# Fitting a minibinder to a strand edge of nitrilotriacetate monooxygenase

An exposed strand edge poses a mixed chemical problem. Its backbone offers hydrogen bonds that water can also make, while the nonpolar and charged side chains around it each need a different partner. The site here, on nitrilotriacetate monooxygenase from Hyphomicrobiales, combines such an edge with neighboring strands and loops.

Target sequence: MPPATPPLSEALPFDAAEFRAAMRNVPGTVSIVTTGQAPFRHGLTLTAGCSLSAAPPSVLVCVNRSAGAHDTILSSGAFCWNILGVEHLDLALKFSGQDGSKGDVRFADGVWCDLTTGAPSLIGAVCSFDCRVVNAYSESSHTIFTGEVVAQTTRGRGEPLVYMDGSFAALTAL

Starting 80-residue minibinder: QYFNLQNMTEEDFEKLKKYFEKLIKKDPSGLEMFEQIYESMKKRAKNEEDLKNVELFAEVYEEFKEYLEKNGKLKSKASQ

This is the structural model for those sequences.
Amino acid sequence: MPPATPPLSEALPFDAAEFRAAMRNVPGTVSIVTTGQAPFRHGLTLTAGCSLSAAPPSVLVCVNRSAGAHDTILSSGAFCWNILGVEHLDLALKFSGQDGSKGDVRFADGVWCDLTTGAPSLIGAVCSFDCRVVNAYSESSHTIFTGEVVAQTTRGRGEPLVYMDGSFAALTAL
Amino acid sequence: QYFNLQNMTEEDFEKLKKYFEKLIKKDPSGLEMFEQIYESMKKRAKNEEDLKNVELFAEVYEEFKEYLEKNGKLKSKASQ
């Protein structure tokens, strides 16, 4: 007699290493999310951001709860989502923690200003979205911050910086 | 470099102007970025000092616009 099929509720979780390997095939738009005001500014490089709605104009970003920026986004109620160009590779590396710097000292590089919320906006970004936080949804290791766009900058000829398969890249038009 | 647009020193204003001069020379669409910053300052203005800064930025915006026009690089807003 063959054994009964076990219930699906007893199955092991999907393999995280396989998931991570598959995710290397997914291109990400490189950005820096920034928050706070001097001397308590925070920023981190991420690819986990996107538009949410055009009515009202809104975006979301997924921020690790252990990141220095996380609690400052919560307490300030504001962030900028700064889309990087290919010329910002060194800035992307700095804001990912390459040199071990944290917090306000990261902002020694780059050119920043305030638009509406006080969060740092990157001058020369492909685009920069200055946002008021609307909601924060914590899930596992990350919080999804949604933000209503209250000011922005754009650059007509920016070339977005991309990250895929462990490497930074530029886009080539078909 | 950080530019606190609500409390700029004269030194910081000149640095920002020089930064945009370089940006706009390489990429004329930098004028649009400058305009967006200027519009944000206008919306935030609350007092006489803020309005003075808005006026300074408006003068710089016109200087950049004239530079681009003189060099044949200003895009028309009218569609043909």
């Amino acid at each position: 007699m063959p054994p009964a099929t076990p219930p699906l509720s007893e199955a092991l979780p999907f393999d995280a290493a396989e998931f991570r390997a598959a995710m290397r095939n997914v291109p990400g738009t490189v950005s820096i999310v920034t928050t706070g005001q001097a001397p308590f500014r925070h920023g981190l490089t991420l690819t986990a951001g996107c538009s949410l709605s055009a009515a009202p104009p809104s975006v979301l970003v997924c921020v690790n709860r252990s990141a220095g920026a996380h609690d400052t986004i919560l307490s300030s109620g504001a962030f900028c989502w700064n889309i990087l160009g290919v010329e910002h590779l060194d800035l992307a590396l700095k804001f990912s923690g390459q040199d071990g710097s944290k917090g306000d000292v990261r902002f020694a590089d780059g050119v920043w200003c305030d638009l509406t919320t006080g969060a740092p906006s990157l001058i020369g970004a492909v685009c920069s979205f200055d946002c008021r936080v609307v909601n924060a949804y914590s899930e596992s290791s990350h919080t999804i911050f949604t933000g209503e766009v209250v000011a922005q900058t754009t650059r007509g000829r920016g070339e977005p910086l991309v990250y895929m398969d462990g490497s930074f890249a530029a886009l080539t038009a078909l | 470099q950080y530019f606190n647009l609500q409390n700029m020193t004269e030194e910081d204003f000149e640095k920002l102007k020089k930064y945009f001069e370089k940006l706009i020379k390489k990429d004329p669409s930098g004028l649009e970025m400058f305009e967006q910053i200027y519009e944000s300052m206008k919306k935030r203005a609350k007092n006489e000092e803020d309005l003075k800064n808005v006026e300074l930025f408006a003068e710089v915006y016109e200087e950049f616009k004239e530079y681009l026009e003189k060099n044949g690089k200003l895009k028309s807003k009218a569609s043909q």

Structures and binding changes alike are computed rather than measured, reflecting how a model builds and judges each variant's interface. Each mutant is made from the running best. All mutations are in the binder, and residues numbered above 100 belong to the target.

## 1. Y2K and Y19L

Binder Y2, in the strand, rests on target W112 and C113, while Y19, in helix 1, touches V111 and I123 and hydrogen-bonds to the I123 backbone. Can lysine and leucine stand in?

Predicted binding is sharply reduced, and the starting design stays. The model cannot place this mutant reliably, so we can only infer that at least one tyrosine helps seat the binder.

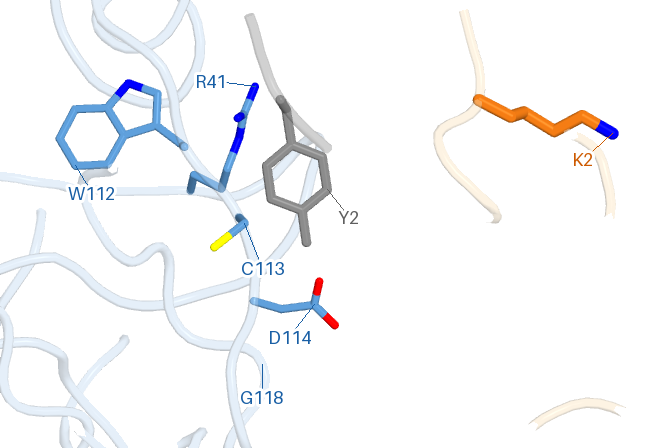
Y2K laid onto the earlier pose near target W112, C113 and D114, with the old side chain gray, the new one orange and target residues blue. These views use one predicted model apiece and draw its polar contacts as dashes; the text follows the consensus of the predictions, so the two can differ.

## 2. M33F and R44A

In helix 2, M33 lies against target I123, G124, T153 and R155. R44 forms a salt bridge with D114, bonds to the L115 backbone and touches L115 and T116. What do phenylalanine and alanine do here?

They are predicted to destabilize the complex greatly. F33 keeps most neighbors, but A44 loses contact, and binder hydrogen bonds to T154 and G156 disappear. Both the lost charge and the rigid ring may contribute.

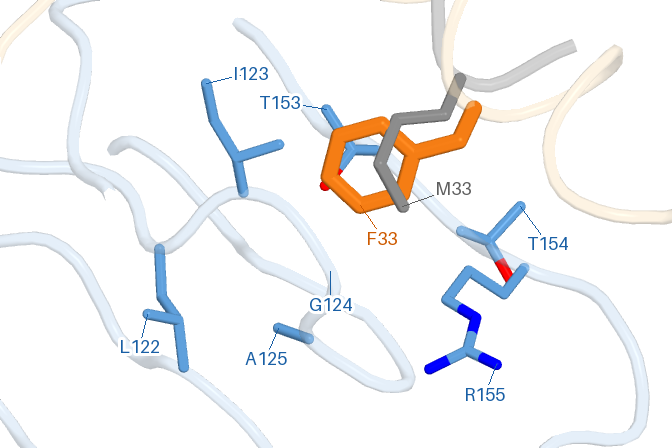
M33F beside target I123, G124, T153 and R155.

## 3. Q1S and L5W

Binder Q1 pairs its backbone with G110 and W112 and leans on V111. L5 touches C113 and D114, bonding to the latter through its backbone. What if the first shrinks and the second grows?

Computed binding goes down steeply. S1 adds a backbone bond to A108 but leaves V111, and W5 only grazes D114 and L115. The lost packing and D114 bond probably outweigh the gains.

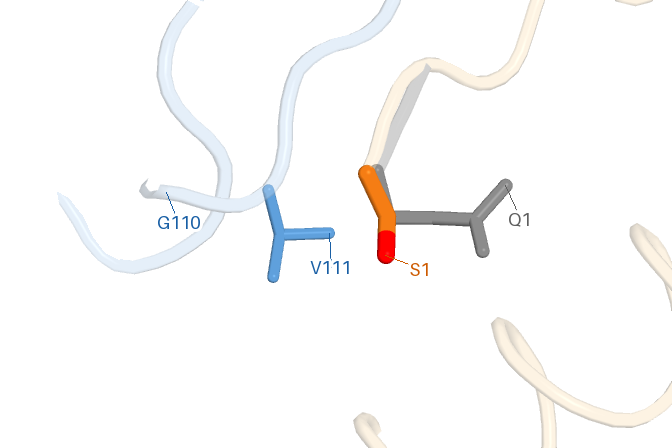
Q1S beside target G110 and V111.

## 4. E32Q and I37Y

Binder E32 hydrogen-bonds to T154, and I37 touches I123. How does helix 2 fare with a neutral amide and a large ring?

The pair is computed to be unfavorable. Q32 keeps its bond, while Y37 reaches C113, L115, I123 and T153 and bonds to S121. These richer contacts do not explain the decline.

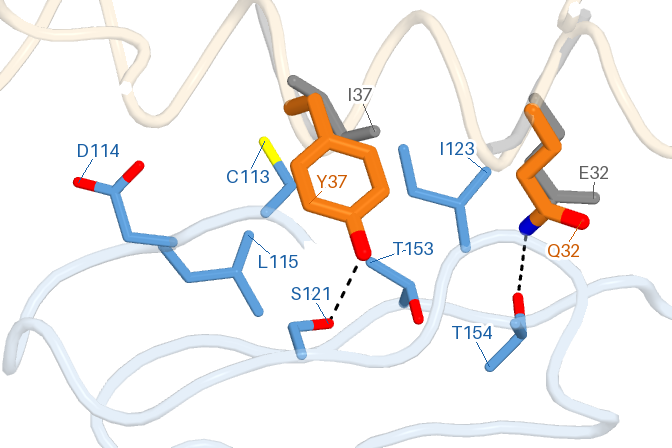
I37Y and E32Q with target L115, S121, I123 and T154.

## 5. E32Q and S40V

Suppose E32, the partner of T154, again becomes glutamine, now with valine replacing S40, which touches L115 and bonds to its backbone. Which way does the prediction move?

Computed binding goes up, and both mutations enter the running best. Q32 still bonds to T154, V40 rests on L115 without a hydrogen bond, and binder Q6 gains a bond to D114. Valine plausibly suits its leucine neighbor, though neither mutation is tested alone.

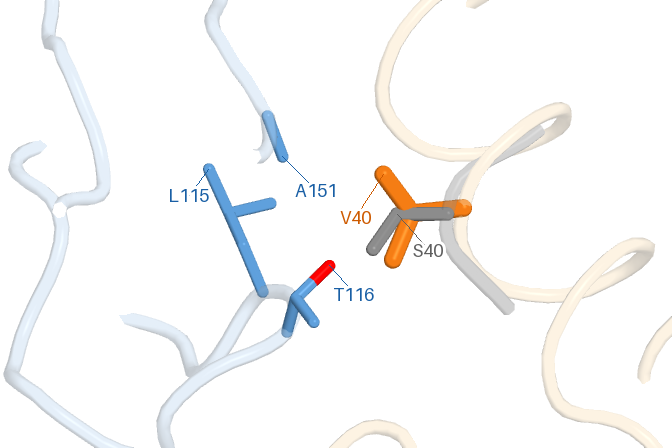
S40V near target L115, T116 and A151.

## 6. S29G

Binder S29, early in helix 2, now bonds to the R155 backbone and touches R155 and G156. What follows from removing its side chain?

Predicted binding is improved, so S29G is carried forward. G29 only brushes T154 and R155, so its own contacts do not explain the gain. Perhaps the extra room lets the helix settle against this loop.

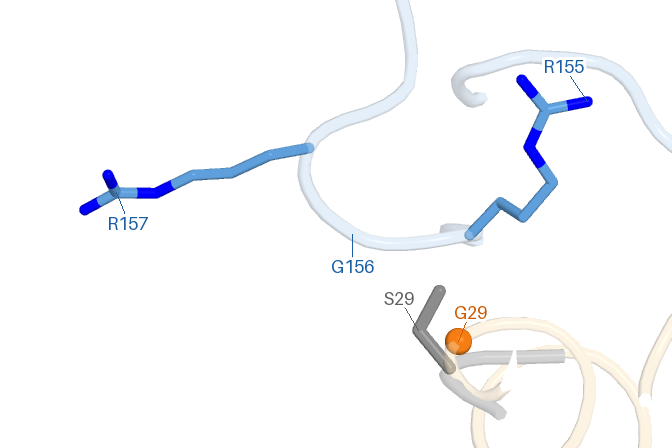
S29G beside target R155, G156 and R157.

## 7. F3N and G29Y

Binder F3 covers V111 and pairs its backbone with W112, whereas G29 hardly meets the target. Can the binder give up a ring at position 3 and gain one at 29?

This is predicted to impair binding severely, and no dependable bound arrangement emerges. Asparagine may leave V111 uncovered, or tyrosine may crowd the target loop, but the effects cannot be separated.

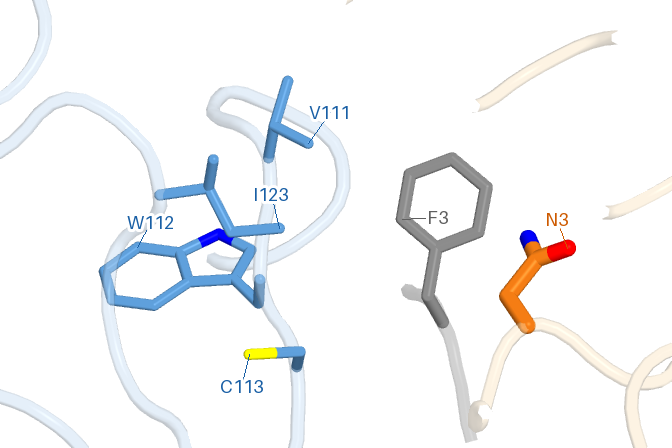
F3N laid onto the earlier pose near target V111, W112 and I123.

## 8. D27E and R44W

Binder D27, in a loop, forms a salt bridge with R155, as R44 does with D114. What happens with a longer acid and an uncharged ring?

The mutations are predicted to destabilize the complex. E27 still touches R155 and W44 lies on T116, but both salt bridges vanish, a likely source of the loss.

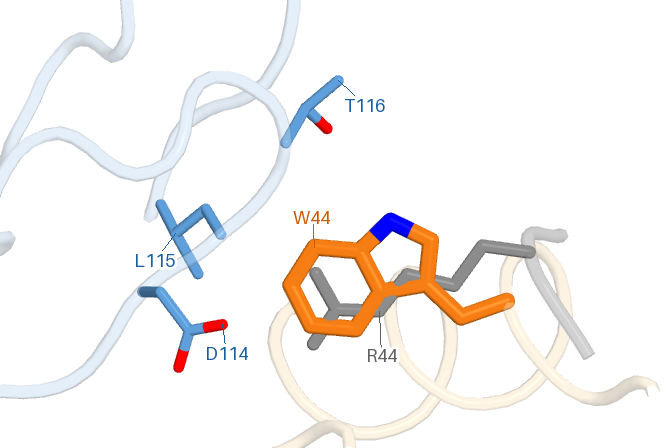
R44W near target D114, L115 and T116.

## 9. Y2F

Binder Y2 sits against W112 and C113. Does its hydroxyl matter?

Predicted binding is essentially unchanged, and the running best keeps tyrosine. F2 holds both contacts and adds D114 and P120, while the binder's Q1 leaves V111 and Q6 loses its D114 bond. The ring appears to be enough.

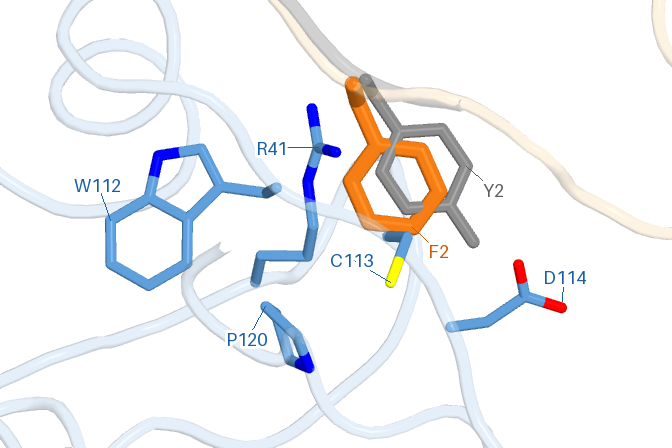
Y2F among target W112, C113, D114 and P120.

## 10. M33L

Binder M33 now spans I123, G124 and T153 through R155, and pairs its backbone with T154. Will leucine, similarly nonpolar, serve?

Computed binding goes down. L33 touches only T153 and loses the backbone bond, suggesting that a shorter, branched chain cannot follow this surface as methionine does.

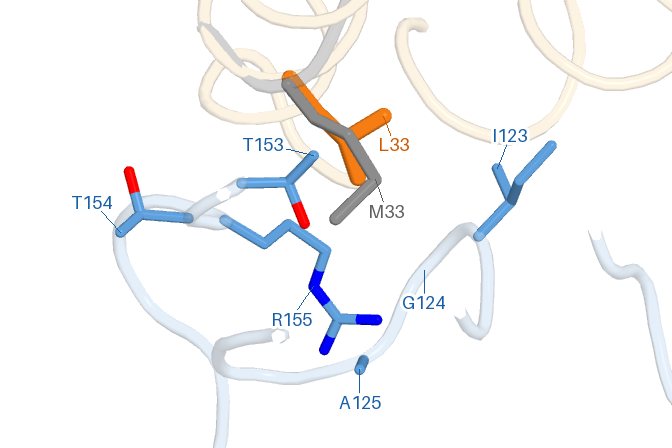
M33L near target I123, G124, T153 and T154.

## 11. A58G

Binder A58, in helix 3, makes no lasting contact with the target. Does the interface respond when it loses its methyl group?

The mutation is computed to be about neutral and is not kept. G58 also stays clear of the target, which probably explains the indifference.

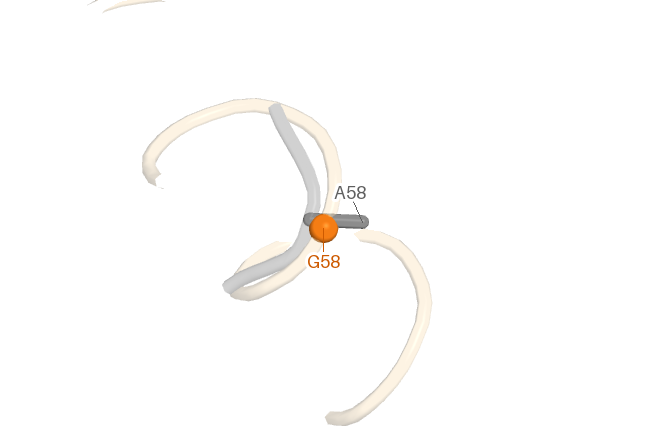
A58G, with no target residue close enough to be drawn.

## 12. R44W

Binder R44 pairs with D114 and bonds to the L115 backbone. How does tryptophan fare when D27 is left alone?

Predicted binding is reduced. W44 keeps the L115 bond and touches T116, yet cannot form the salt bridge. This single mutation points to the charge pair as arginine's likely contribution.

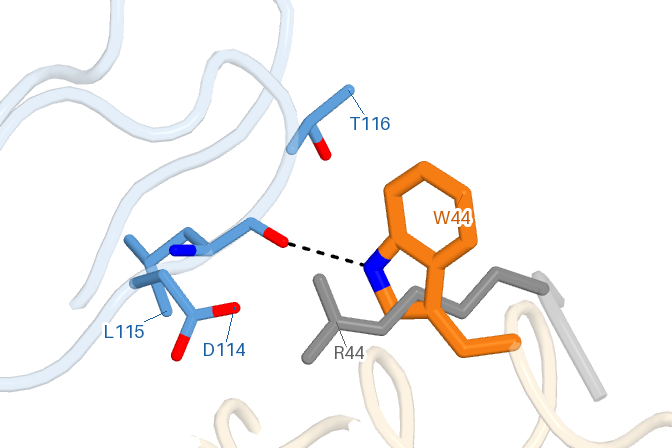
R44W beside target D114, L115 and T116.

## 13. G30F and Q36N

Binder G30 just skims R155, while Q36 touches T153 and bonds to both the backbone and side chain of T154. What comes of adding a ring and shortening the amide side chain?

The pair is predicted to stabilize the complex and joins the running best. F30 covers G124 and R155, and N36 touches Q152 and T153 while still bonding to the T154 backbone. Y19 and Q32 lose their hydrogen bonds to the target, so broader packing may be compensating, although neither mutation can be credited alone.

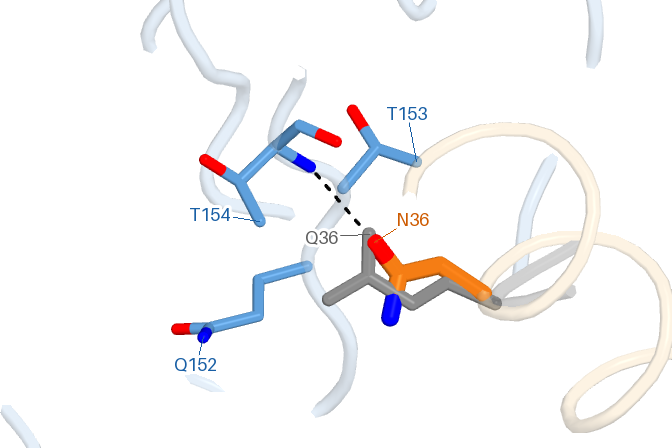
Q36N beside target Q152, T153 and T154.

## 14. M33L

With F30 nearby, binder M33 touches I123, G124, T153 and T154. Does the new setting change the answer for leucine?

It is again computed to be unfavorable. L33 retains G124, T153 and the T154 backbone bond but misses I123, as before. Methionine's reach seems to matter in both settings.

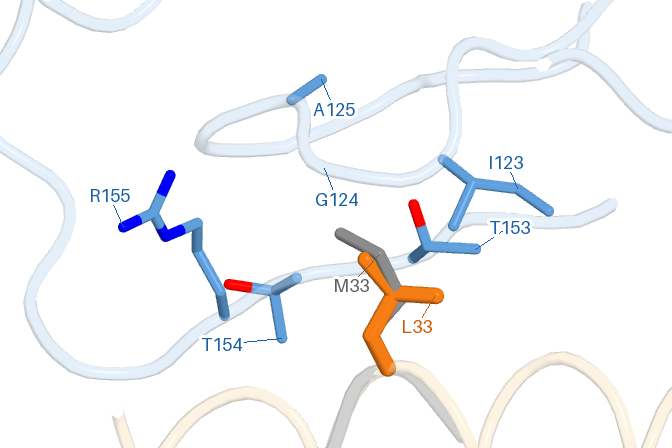
M33L with target I123, G124, T153 and T154.

## 15. F20Q and V40F

Binder F20, in helix 1, rests on I123, and V40 on L115. What if the first turns polar and the second aromatic?

Computed binding goes far down. Q20 loses contact, while F40 touches L115 and T116, and N36 leaves Q152. Losing nonpolar cover on I123 is a plausible cause, as is excess bulk at position 40.

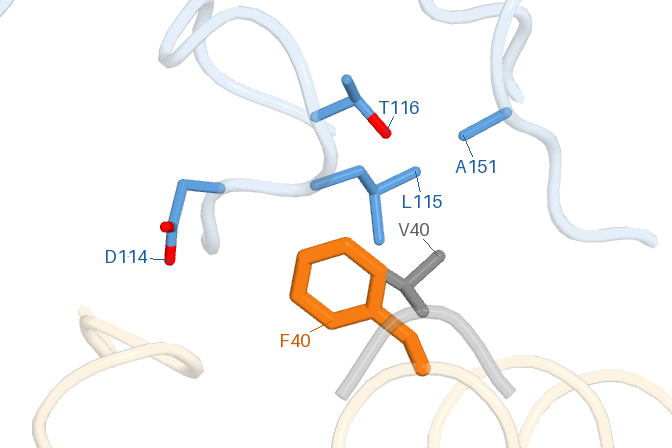
V40F near target D114, L115 and T116.

## 16. N36V and R44F

Binder N36 bonds to the T154 backbone, and R44 to D114 and the L115 backbone. Can nonpolar side chains take their places?

They are predicted to impair binding greatly. V36 touches only T153 and F44 only T116. That packing probably cannot repay the loss of polar links at both positions.

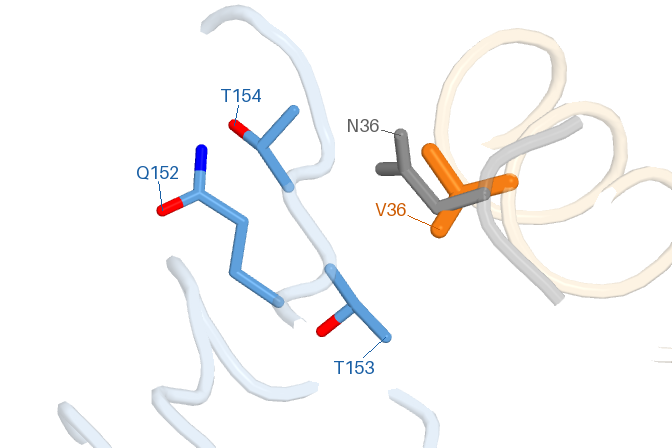
N36V beside target Q152, T153 and T154.

## 17. Q6K

Binder Q6, in the loop after the strand, hydrogen-bonds to D114. What does a positive charge do beside this acid?

Predicted binding is about the same, and glutamine stays. K6 scarcely meets D114 and forms no salt bridge, perhaps because R44 already supplies the countercharge.

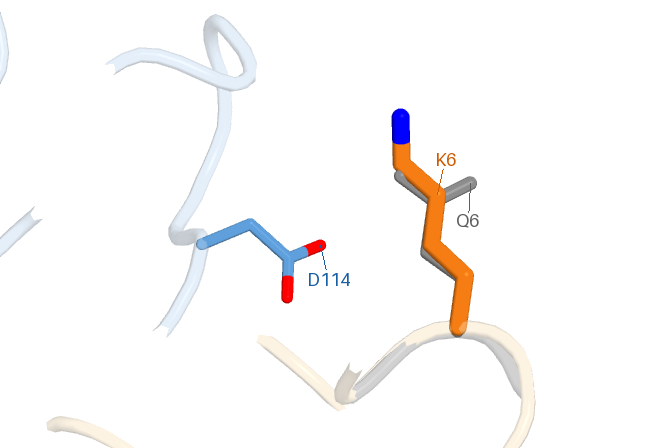
Q6K near target D114.

## 18. L5T and Y19F

Binder L5 touches C113 and D114, with a backbone bond to the latter, and Y19 lies on V111 and I123. What if one position gains a hydroxyl and the other loses one?

Computed binding holds roughly level, and neither mutation is kept. T5 trades packing for extra hydrogen bonds to D114, apparently an even exchange, while F19 preserves the ring's contacts.

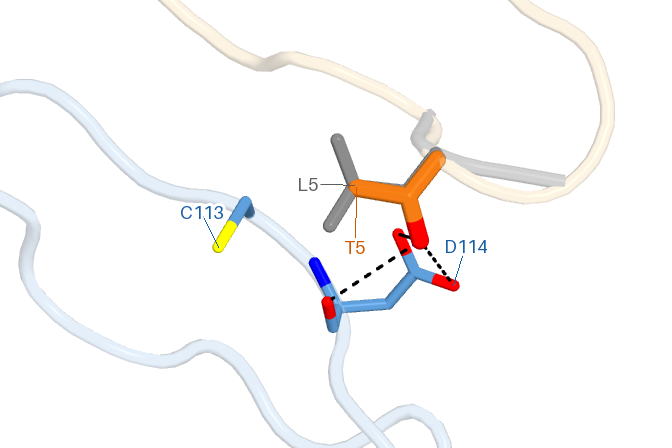
L5T beside target C113 and D114.

## What this target wants from a binder

The overall best is mutant 13, carrying S29G, G30F, E32Q, Q36N and S40V. Its predicted binding is greatly improved over the start, and its interface is modelled with confidence.

Final sequence: QYFNLQNMTEEDFEKLKKYFEKLIKKDPGFLQMFENIYEVMKKRAKNEEDLKNVELFAEVYEEFKEYLEKNGKLKSKASQ

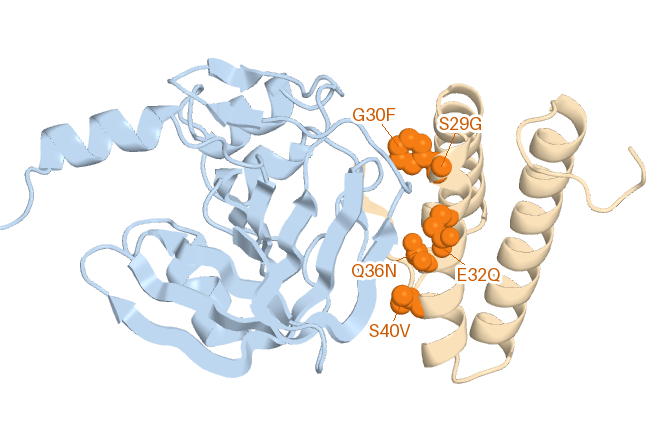
The final complex, with the target pale blue, the binder pale orange and side chains that differ from the start as orange spheres.

The predictions favor a binder strand whose positions 1 and 3 pair with the target backbone at G110 and W112. Aromatic rings at binder positions 2, 3, 19 and 20 cover V111, W112, C113 and I123, although the evidence against removing them comes from double mutants. The hydroxyls at 2 and 19 appear dispensable, and the loop tolerates threonine at 5 or lysine at 6.

Along helix 2, the clearest predicted preferences are glycine at 29, flexible methionine at 33 and positively charged arginine at 44, facing D114. Paired mutations also support a ring at 30 with a short amide at 36, and a neutral amide at 32 with a small nonpolar side chain at 40.

The predictions argue against breaking the R44 salt bridge or shortening M33. Mutants that include large rings at 5, 29, 33, 37 or 40 also fare worse, so added bulk and extra contacts are no guarantee of better computed binding.